Mutating a minibinder against a centipede phospholipase A2

The target is phospholipase A2 SSD1043 from Scolopendra dehaani: SLANFFFMTLTAAKRSPQEYDGYGNYCGWGGEGTPVDSIDRCCQVHDNCYGTVNENECGHYIRNVKLIDYDWHMEGTEIVCDPKDDACGRALCKCDKDIIDCFNENDKDYNPEYNKVIG

The starting binder is: NLIDEIFGNSGAFLVAVQQGGVSEELEEEFAEAREHFHREARAARAQGRSLSADFLRSQAERFRRLREEAQREVAQ

A model of the two together, with the target as the first chain:
Amino acid sequence: SLANFFFMTLTAAKRSPQEYDGYGNYCGWGGEGTPVDSIDRCCQVHDNCYGTVNENECGHYIRNVKLIDYDWHMEGTEIVCDPKDDACGRALCKCDKDIIDCFNENDKDYNPEYNKVIG
Amino acid sequence: NLIDEIFGNSGAFLVAVQQGGVSEELEEEFAEAREHFHREARAARAQGRSLSADFLRSQAERFRRLREEAQREVAQ
Repeated sequence: SLANFFFMTLTAAKRSPQEYDGYGNYCGWGGEGTPVDSIDRCCQVHDNCYGTVNENECGHYIRNVKLIDYDWHMEGTEIVCDPKDDACGRALCKCDKDIIDCFNENDKDYNPEYNKVIG
Repeated sequence: NLIDEIFGNSGAFLVAVQQGGVSEELEEEFAEAREHFHREARAARAQGRSLSADFLRSQAERFRRLREEAQREVAQ
């Protein structure tokens, strides 16, 4: 869910959620065009991940996938998705884990000028 | 500033959701509000313009109302 992702970001990302929200062409809410950098590419992949999961693992749900809760916890610095969730929850958790790992791996490329909402 | 208010109330809404008791209808309204805000921000950027003060004021009010409603539902 949006709440799961928000708290996962607060817990595990190098930057605050609002530093990513509104970044580039893809971060915060899907967009179009060429990603502006590696951080934005993380967001493009995440947007595509949600689209794929919506059509496949969560395809039998009539709910917005952004409202579907999953379980997760930290083991050291690693985000761990709960294997006991159903396929939809595990897939959504994986999408969220992957973007946060991507953000952290690419943090040196972060440029605050690309966040047009916070500046 | 208004942008800080929007993000602060958005975070407080999600804190309320985690506490439990927030209706699905209210969560859907929140998701729509976020989508609308970001769609307009991207449109402004594509047109080379800033978000207007009137738009930011309206969105700050919308996110404040959503946060307040979520907190009321949790308090039941």

Every structure and outcome here is a computed prediction, not a laboratory measurement.

Q: What does L14F/E28L do to the starting binder, our first baseline?

A: The modelled interaction gets much weaker. Binder Leu14, in helix 1, lies against target Leu2, Ala3 and Phe6, while Glu28, in helix 2, meets target Leu67. The variant adds bulk and removes a charge, but it cannot be placed reliably, so the cause is unclear.

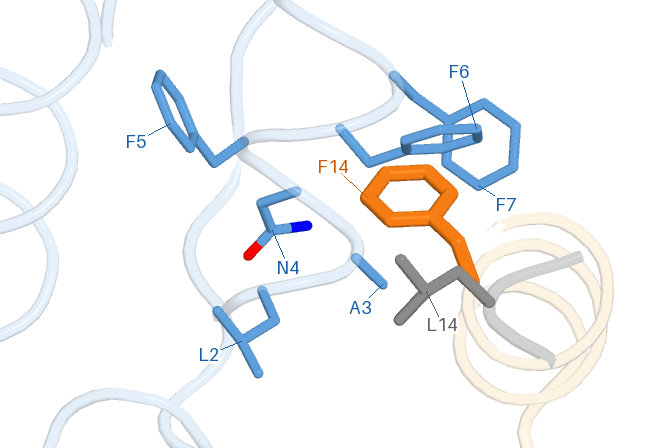
L14F on the earlier pose near target Leu2, Ala3 and Phe6, with the old side chain gray, the new one orange and target residues blue. These views use one predicted model apiece and draw its polar contacts as dashes; some don't hold up in repeat predictions, and the text doesn't count them.

Q: How about F7T/Q18F, both in helix 1?

A: This is predicted to impair binding severely, and no dependable pose emerges. Binder Phe7 spans target Gln18, Asp21, Val117 and Ile118, and binder Gln18 rests on target Phe7. Threonine may be too small to replace the ring, though either mutation could be responsible.

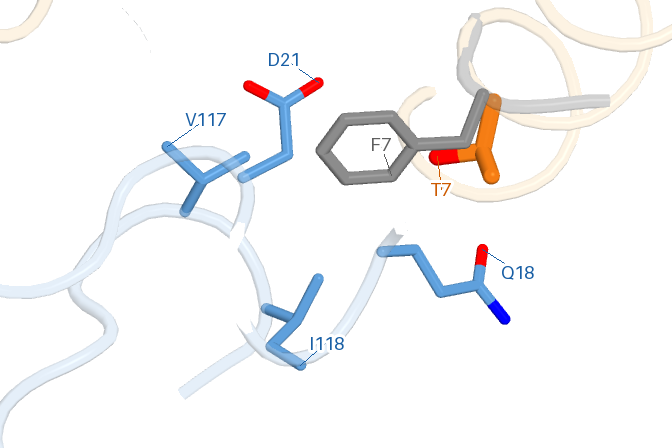
F7T on the earlier pose, with target Gln18, Asp21, Val117 and Ile118.

Q: What follows from R34L/Q47R in helix 2?

A: The pair is expected to enhance affinity and becomes the baseline. Binder position 34 trades a salt bridge with target Asp21 for a faint touch on target Leu2, while 47 has no lasting contact either way. Binder Ala31 and Ala41 gain packing on target Leu67 and Trp29 respectively, and binder His38 hydrogen-bonds to the target's Gly28 backbone. These gains may outweigh other contacts lost at target Val117 and Trp29.

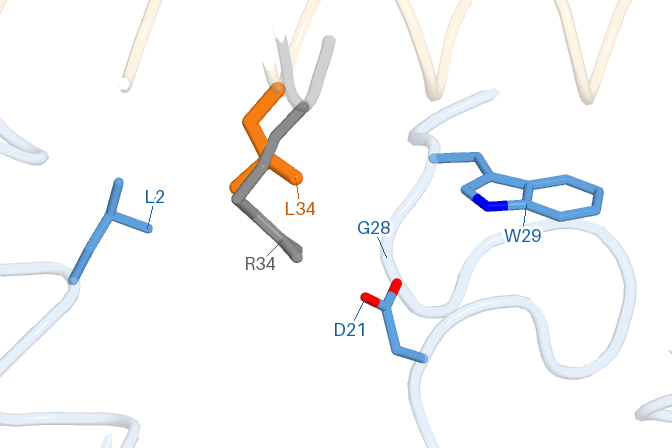
R34L beside target Leu2, Asp21, Gly28 and Trp29.

Q: Suppose each helix takes one mutation, with Q18R/E27D/R67Y?

A: Predicted binding diminishes sharply, leaving the pose uncertain. Binder position 18 acquires a charge where it met target Phe7, and binder Glu27, which only grazed target Arg63 and Leu67, is shortened. Either might matter, as might binder position 67, although it had no stable target contact.

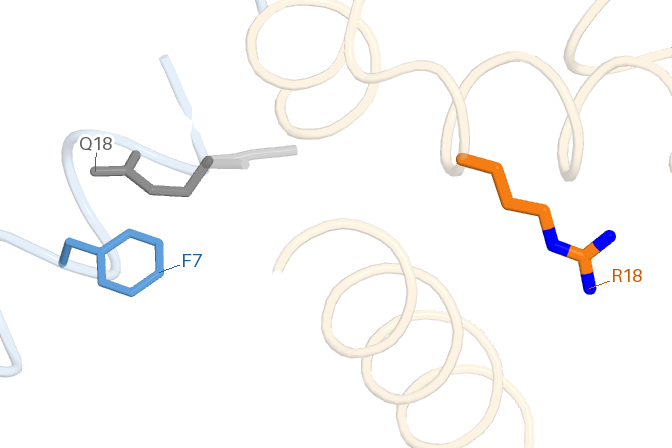
Q18R overlaid on the earlier pose beside target Phe7.

Q: How does R45K/L51D/L56I fare?

A: It is computed to be highly unfavorable, with no trustworthy placement. Binder Arg45 had hydrogen-bonded to the target's Gly24 backbone, and Leu51, in a binder loop, had leaned on target Ile118, a greasy partner ill suited to aspartate. Binder Leu56 had no regular contact, and the three effects cannot be separated.

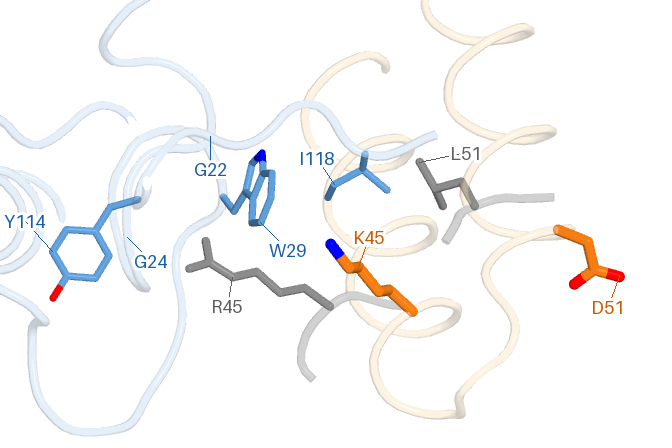
R45K/L51D on the earlier pose, near target Gly24 and Ile118.

Q: And I3S/L34Y/R45Q?

A: This variant is expected to reduce affinity greatly, and its pose is unresolved. Serine probably cannot replace binder Ile3's hydrophobic packing on target Val117 and Ile118. The binder also gains bulk at 34, near target Leu2, and loses its charge at 45, so other explanations remain open.

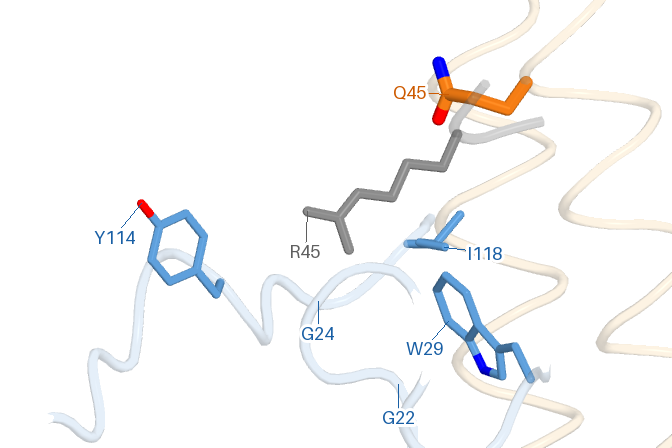
R45Q on the earlier pose, near target Gly22, Gly24 and Trp29.

Q: What happens with F7L/G11A/R45H?

A: The modelled interaction gets stronger, and all three mutations carry forward. Binder position 7 moves from target Asp21 to Gln18, and the new methyl of Ala11 settles against target Phe6. Binder His45 packs against target Lys116 in place of arginine's backbone hydrogen bond. The pose shifts too, bringing binder Leu34 and Glu35 onto target Trp29 and binder Phe37 onto target Val117, while binder Ala31 and His38 lose contacts. No single mutation can take the credit.

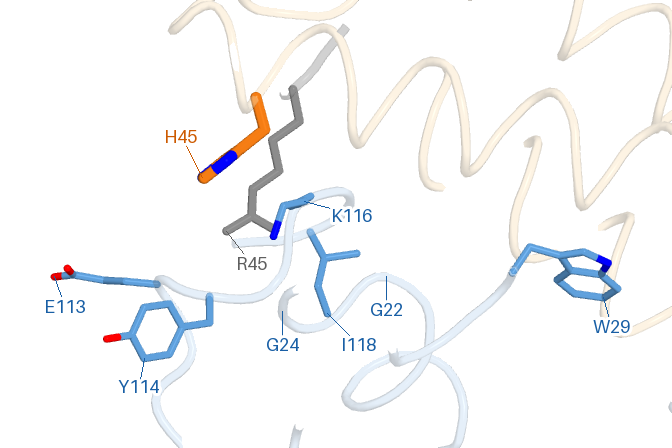
R45H among target Gly22, Gly24, Trp29 and Lys116.

Q: Where does I3L/E35N lead?

A: It is predicted to diminish binding steeply. Binder Ile3 only brushes target Val117 and Ile118, whereas binder Glu35 lies along target Trp29. The shorter asparagine may fail to reach that ring, but there is no reliable pose to confirm it.

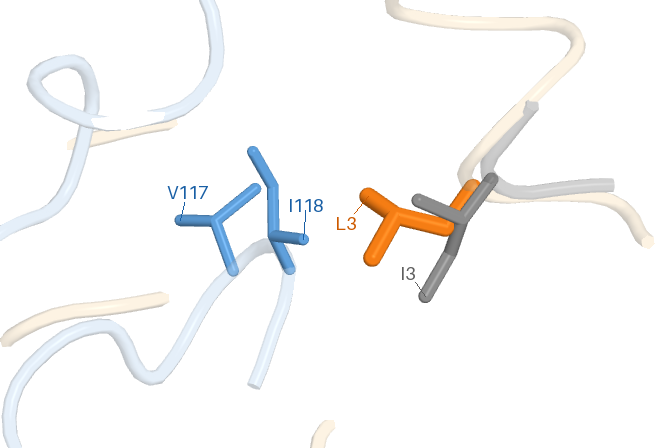
I3L next to target Val117 and Ile118.

Q: What of E24D/E28L, early in helix 2?

A: The pair is computed to be strongly unfavorable. Binder Asp24 keeps the salt bridge to target Arg63 and packs against target Leu67. Binder Leu28, however, only skims target Asn64 and Leu67, where glutamate had packed on the latter. E28L has now appeared in two poor variants, making it the likelier suspect.

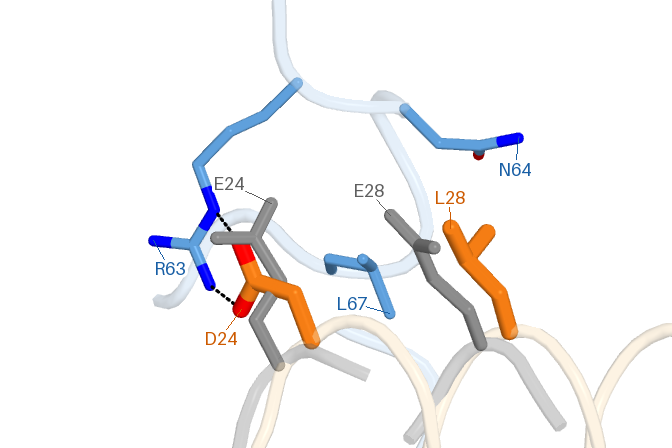
E24D/E28L with target Arg63, Asn64 and Leu67.

Q: How does L14F/E27Q compare with the baseline?

A: The modelled interaction becomes far weaker. Binder Phe14 keeps leucine's partners and adds target Phe7. But neutral Gln27 loses a salt bridge to target Arg63 and most of its hold on target Leu67, and binder Phe30 leaves target Leu2. Those losses may outweigh the added aromatic contact.

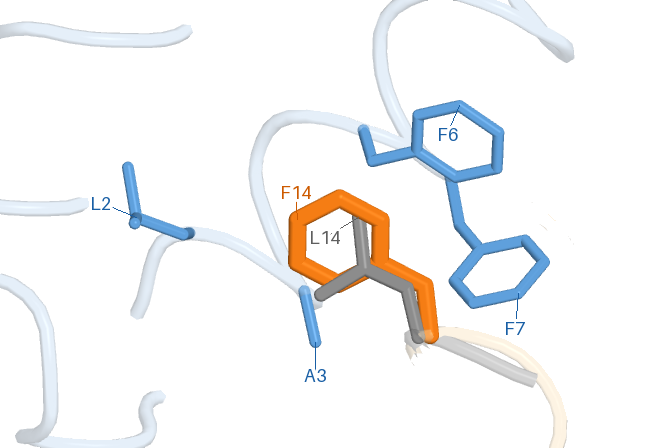
L14F against target Leu2, Ala3, Phe6 and Phe7.

Q: What does E24H/A31L/E35D bring?

A: A large reduction in affinity is expected. Binder Leu31 packs on target Leu2, Lys66 and Leu67, where alanine made only light contacts. Yet binder His24 offers target Arg63 a hydrogen bond in place of a salt bridge, and the shorter Asp35 falls away from target Trp29. Binder Phe30, His38 and Arg42 also lose packing, so the cost may be spread widely.

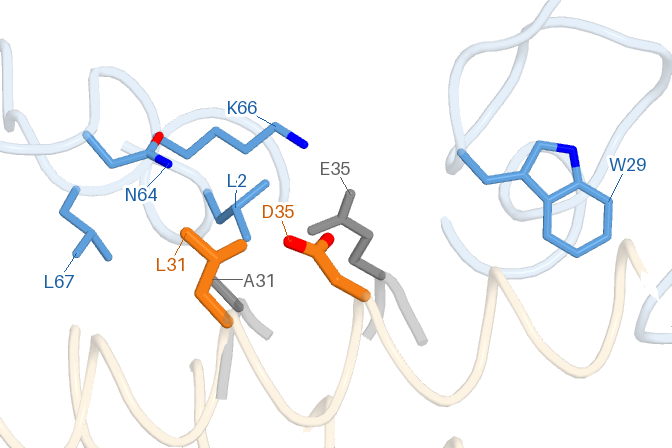
A31L/E35D with target Leu2, Trp29, Lys66 and Leu67.

Q: And if the mutations are L34I/E35V?

A: They are predicted to impair binding heavily, with no settled pose. Both original binder residues rest on target Trp29. Isoleucine and valine branch close to the backbone and are less suited to helices, so they may disturb both helix 2 and its fit against the ring.

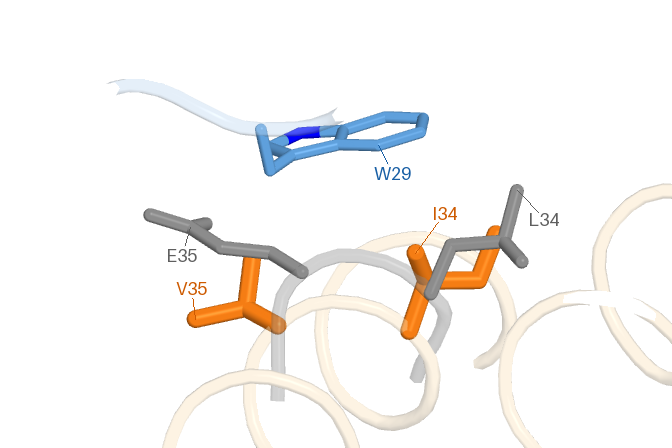
L34I/E35V on the earlier pose beside target Trp29.

Q: What is the effect of L7A/L34P/E35Q?

A: It is computed to be very unfavorable, and the binder's placement is uncertain. Alanine removes most of the side chain that met target Gln18. Proline, lacking a backbone hydrogen-bond donor, probably disrupts helix 2 just where binder positions 34 and 35 face target Trp29.

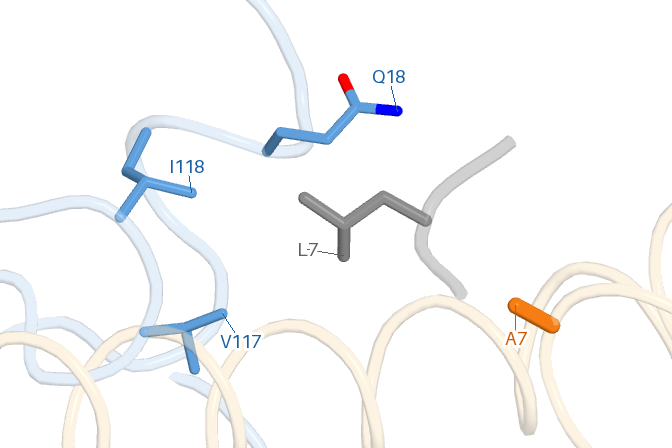
L7A on the earlier pose, with target Gln18, Val117 and Ile118.

Q: What about L7F/A31L/H45R, which restores two starting residues?

A: Predicted binding is essentially unchanged, so the baseline stays. Binder Phe7 still meets target Gln18, and binder Leu31 spreads over target Trp29, Asn64, Lys66 and Leu67. Binder Arg45 exchanges target Lys116 for backbone hydrogen bonds to Gly22 and Gly24. Binder Glu28 gains a salt bridge to target Arg63 but loses packing, as do binder Phe30 and Phe37. Gains and losses appear to cancel.

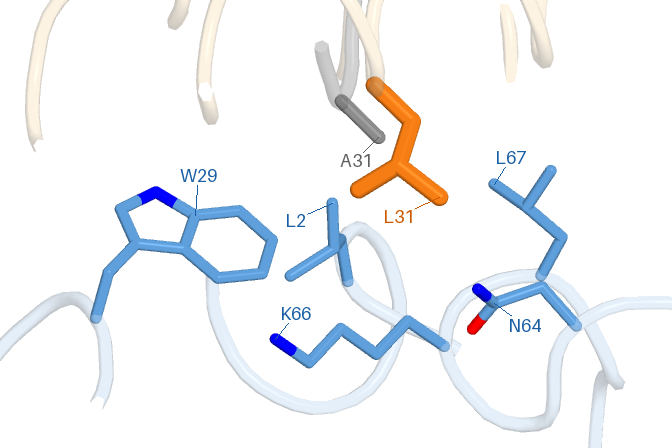
A31L among target Trp29, Asn64, Lys66 and Leu67.

Q: How does L14F/E24D/A31I turn out?

A: It is predicted to boost binding and becomes the baseline. Binder Phe14 again adds target Phe7, and binder Asp24 retains the salt bridge to target Arg63. Binder Ile31 packs on target Trp29 and Lys66, perhaps filling space that alanine left open. Binder His38 gains a hydrogen bond to target Trp29, though Phe30 loses target Leu2. L14F and E24D each appeared in much poorer variants, so the accompanying mutations evidently matter.

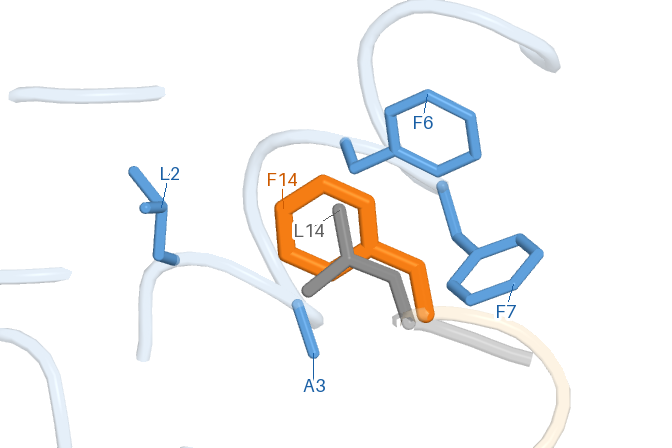
L14F alongside target Leu2, Ala3, Phe6 and Phe7.

Q: What comes of A11E/V15M/E27L?

A: The modelled interaction weakens greatly. The three binder positions keep their respective target partners, Phe6, Phe7 and Leu67, and only binder Asp24's packing on Leu67 disappears. The contacts do little to explain so large a drop, though a charge beside target Phe6 could be costly.

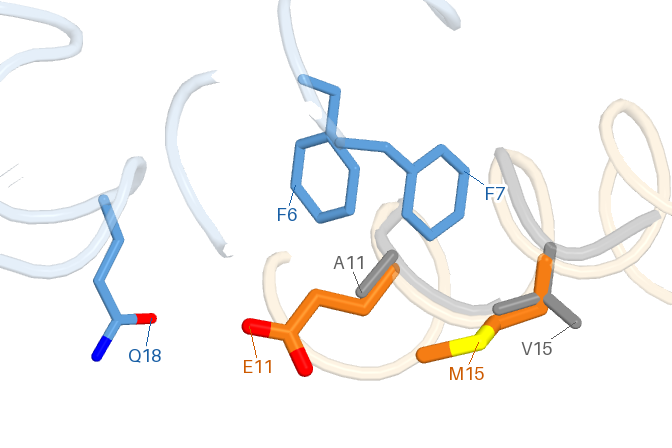
A11E/V15M with target Phe6, Phe7 and Gln18.

The best design carries F7L/G11A/L14F/E24D/A31I/R34L/R45H/Q47R, which together are predicted to improve binding greatly over the start: NLIDEILGNSAAFFVAVQQGGVSDELEEEFIEALEHFHREARAAHARGRSLSADFLRSQAERFRRLREEAQREVAQ

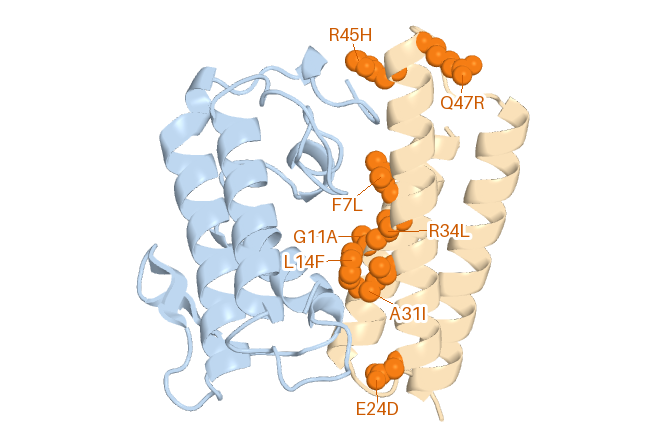
The final complex, with the target pale blue, the binder pale orange and side chains that differ from the start as orange spheres.

What, then, does this target want? Mutations always came in groups, so preferences at single positions are inferences. On binder helix 1, the predictions favor hydrophobic cover for target Leu2, Ala3, Phe6 and Phe7: a small Ala11 and a large Phe14, supported by Val15, Val17 and Gln18. Binder position 7 accepts leucine or phenylalanine against target Gln18.

On helix 2, they favor an acidic residue at 24 for target Arg63 and glutamates at 27 and 28 along target Leu67. Target Trp29 is best surrounded by binder Ile31, Leu34, Glu35 and His38, the last also hydrogen-bonding to target Asp21. Farther along, binder Phe37 covers target Val117, while binder Arg42 and His45 meet target Lys116.

The predictions argue against small binder residues at 7, a negative charge at 11, proline at 34, and replacing the glutamates at 27, 28 or 35. Extra hydrophobic contact alone is not enough, and it seems to pay when the packing around target Trp29 and the charge pairing with target Arg63 survive.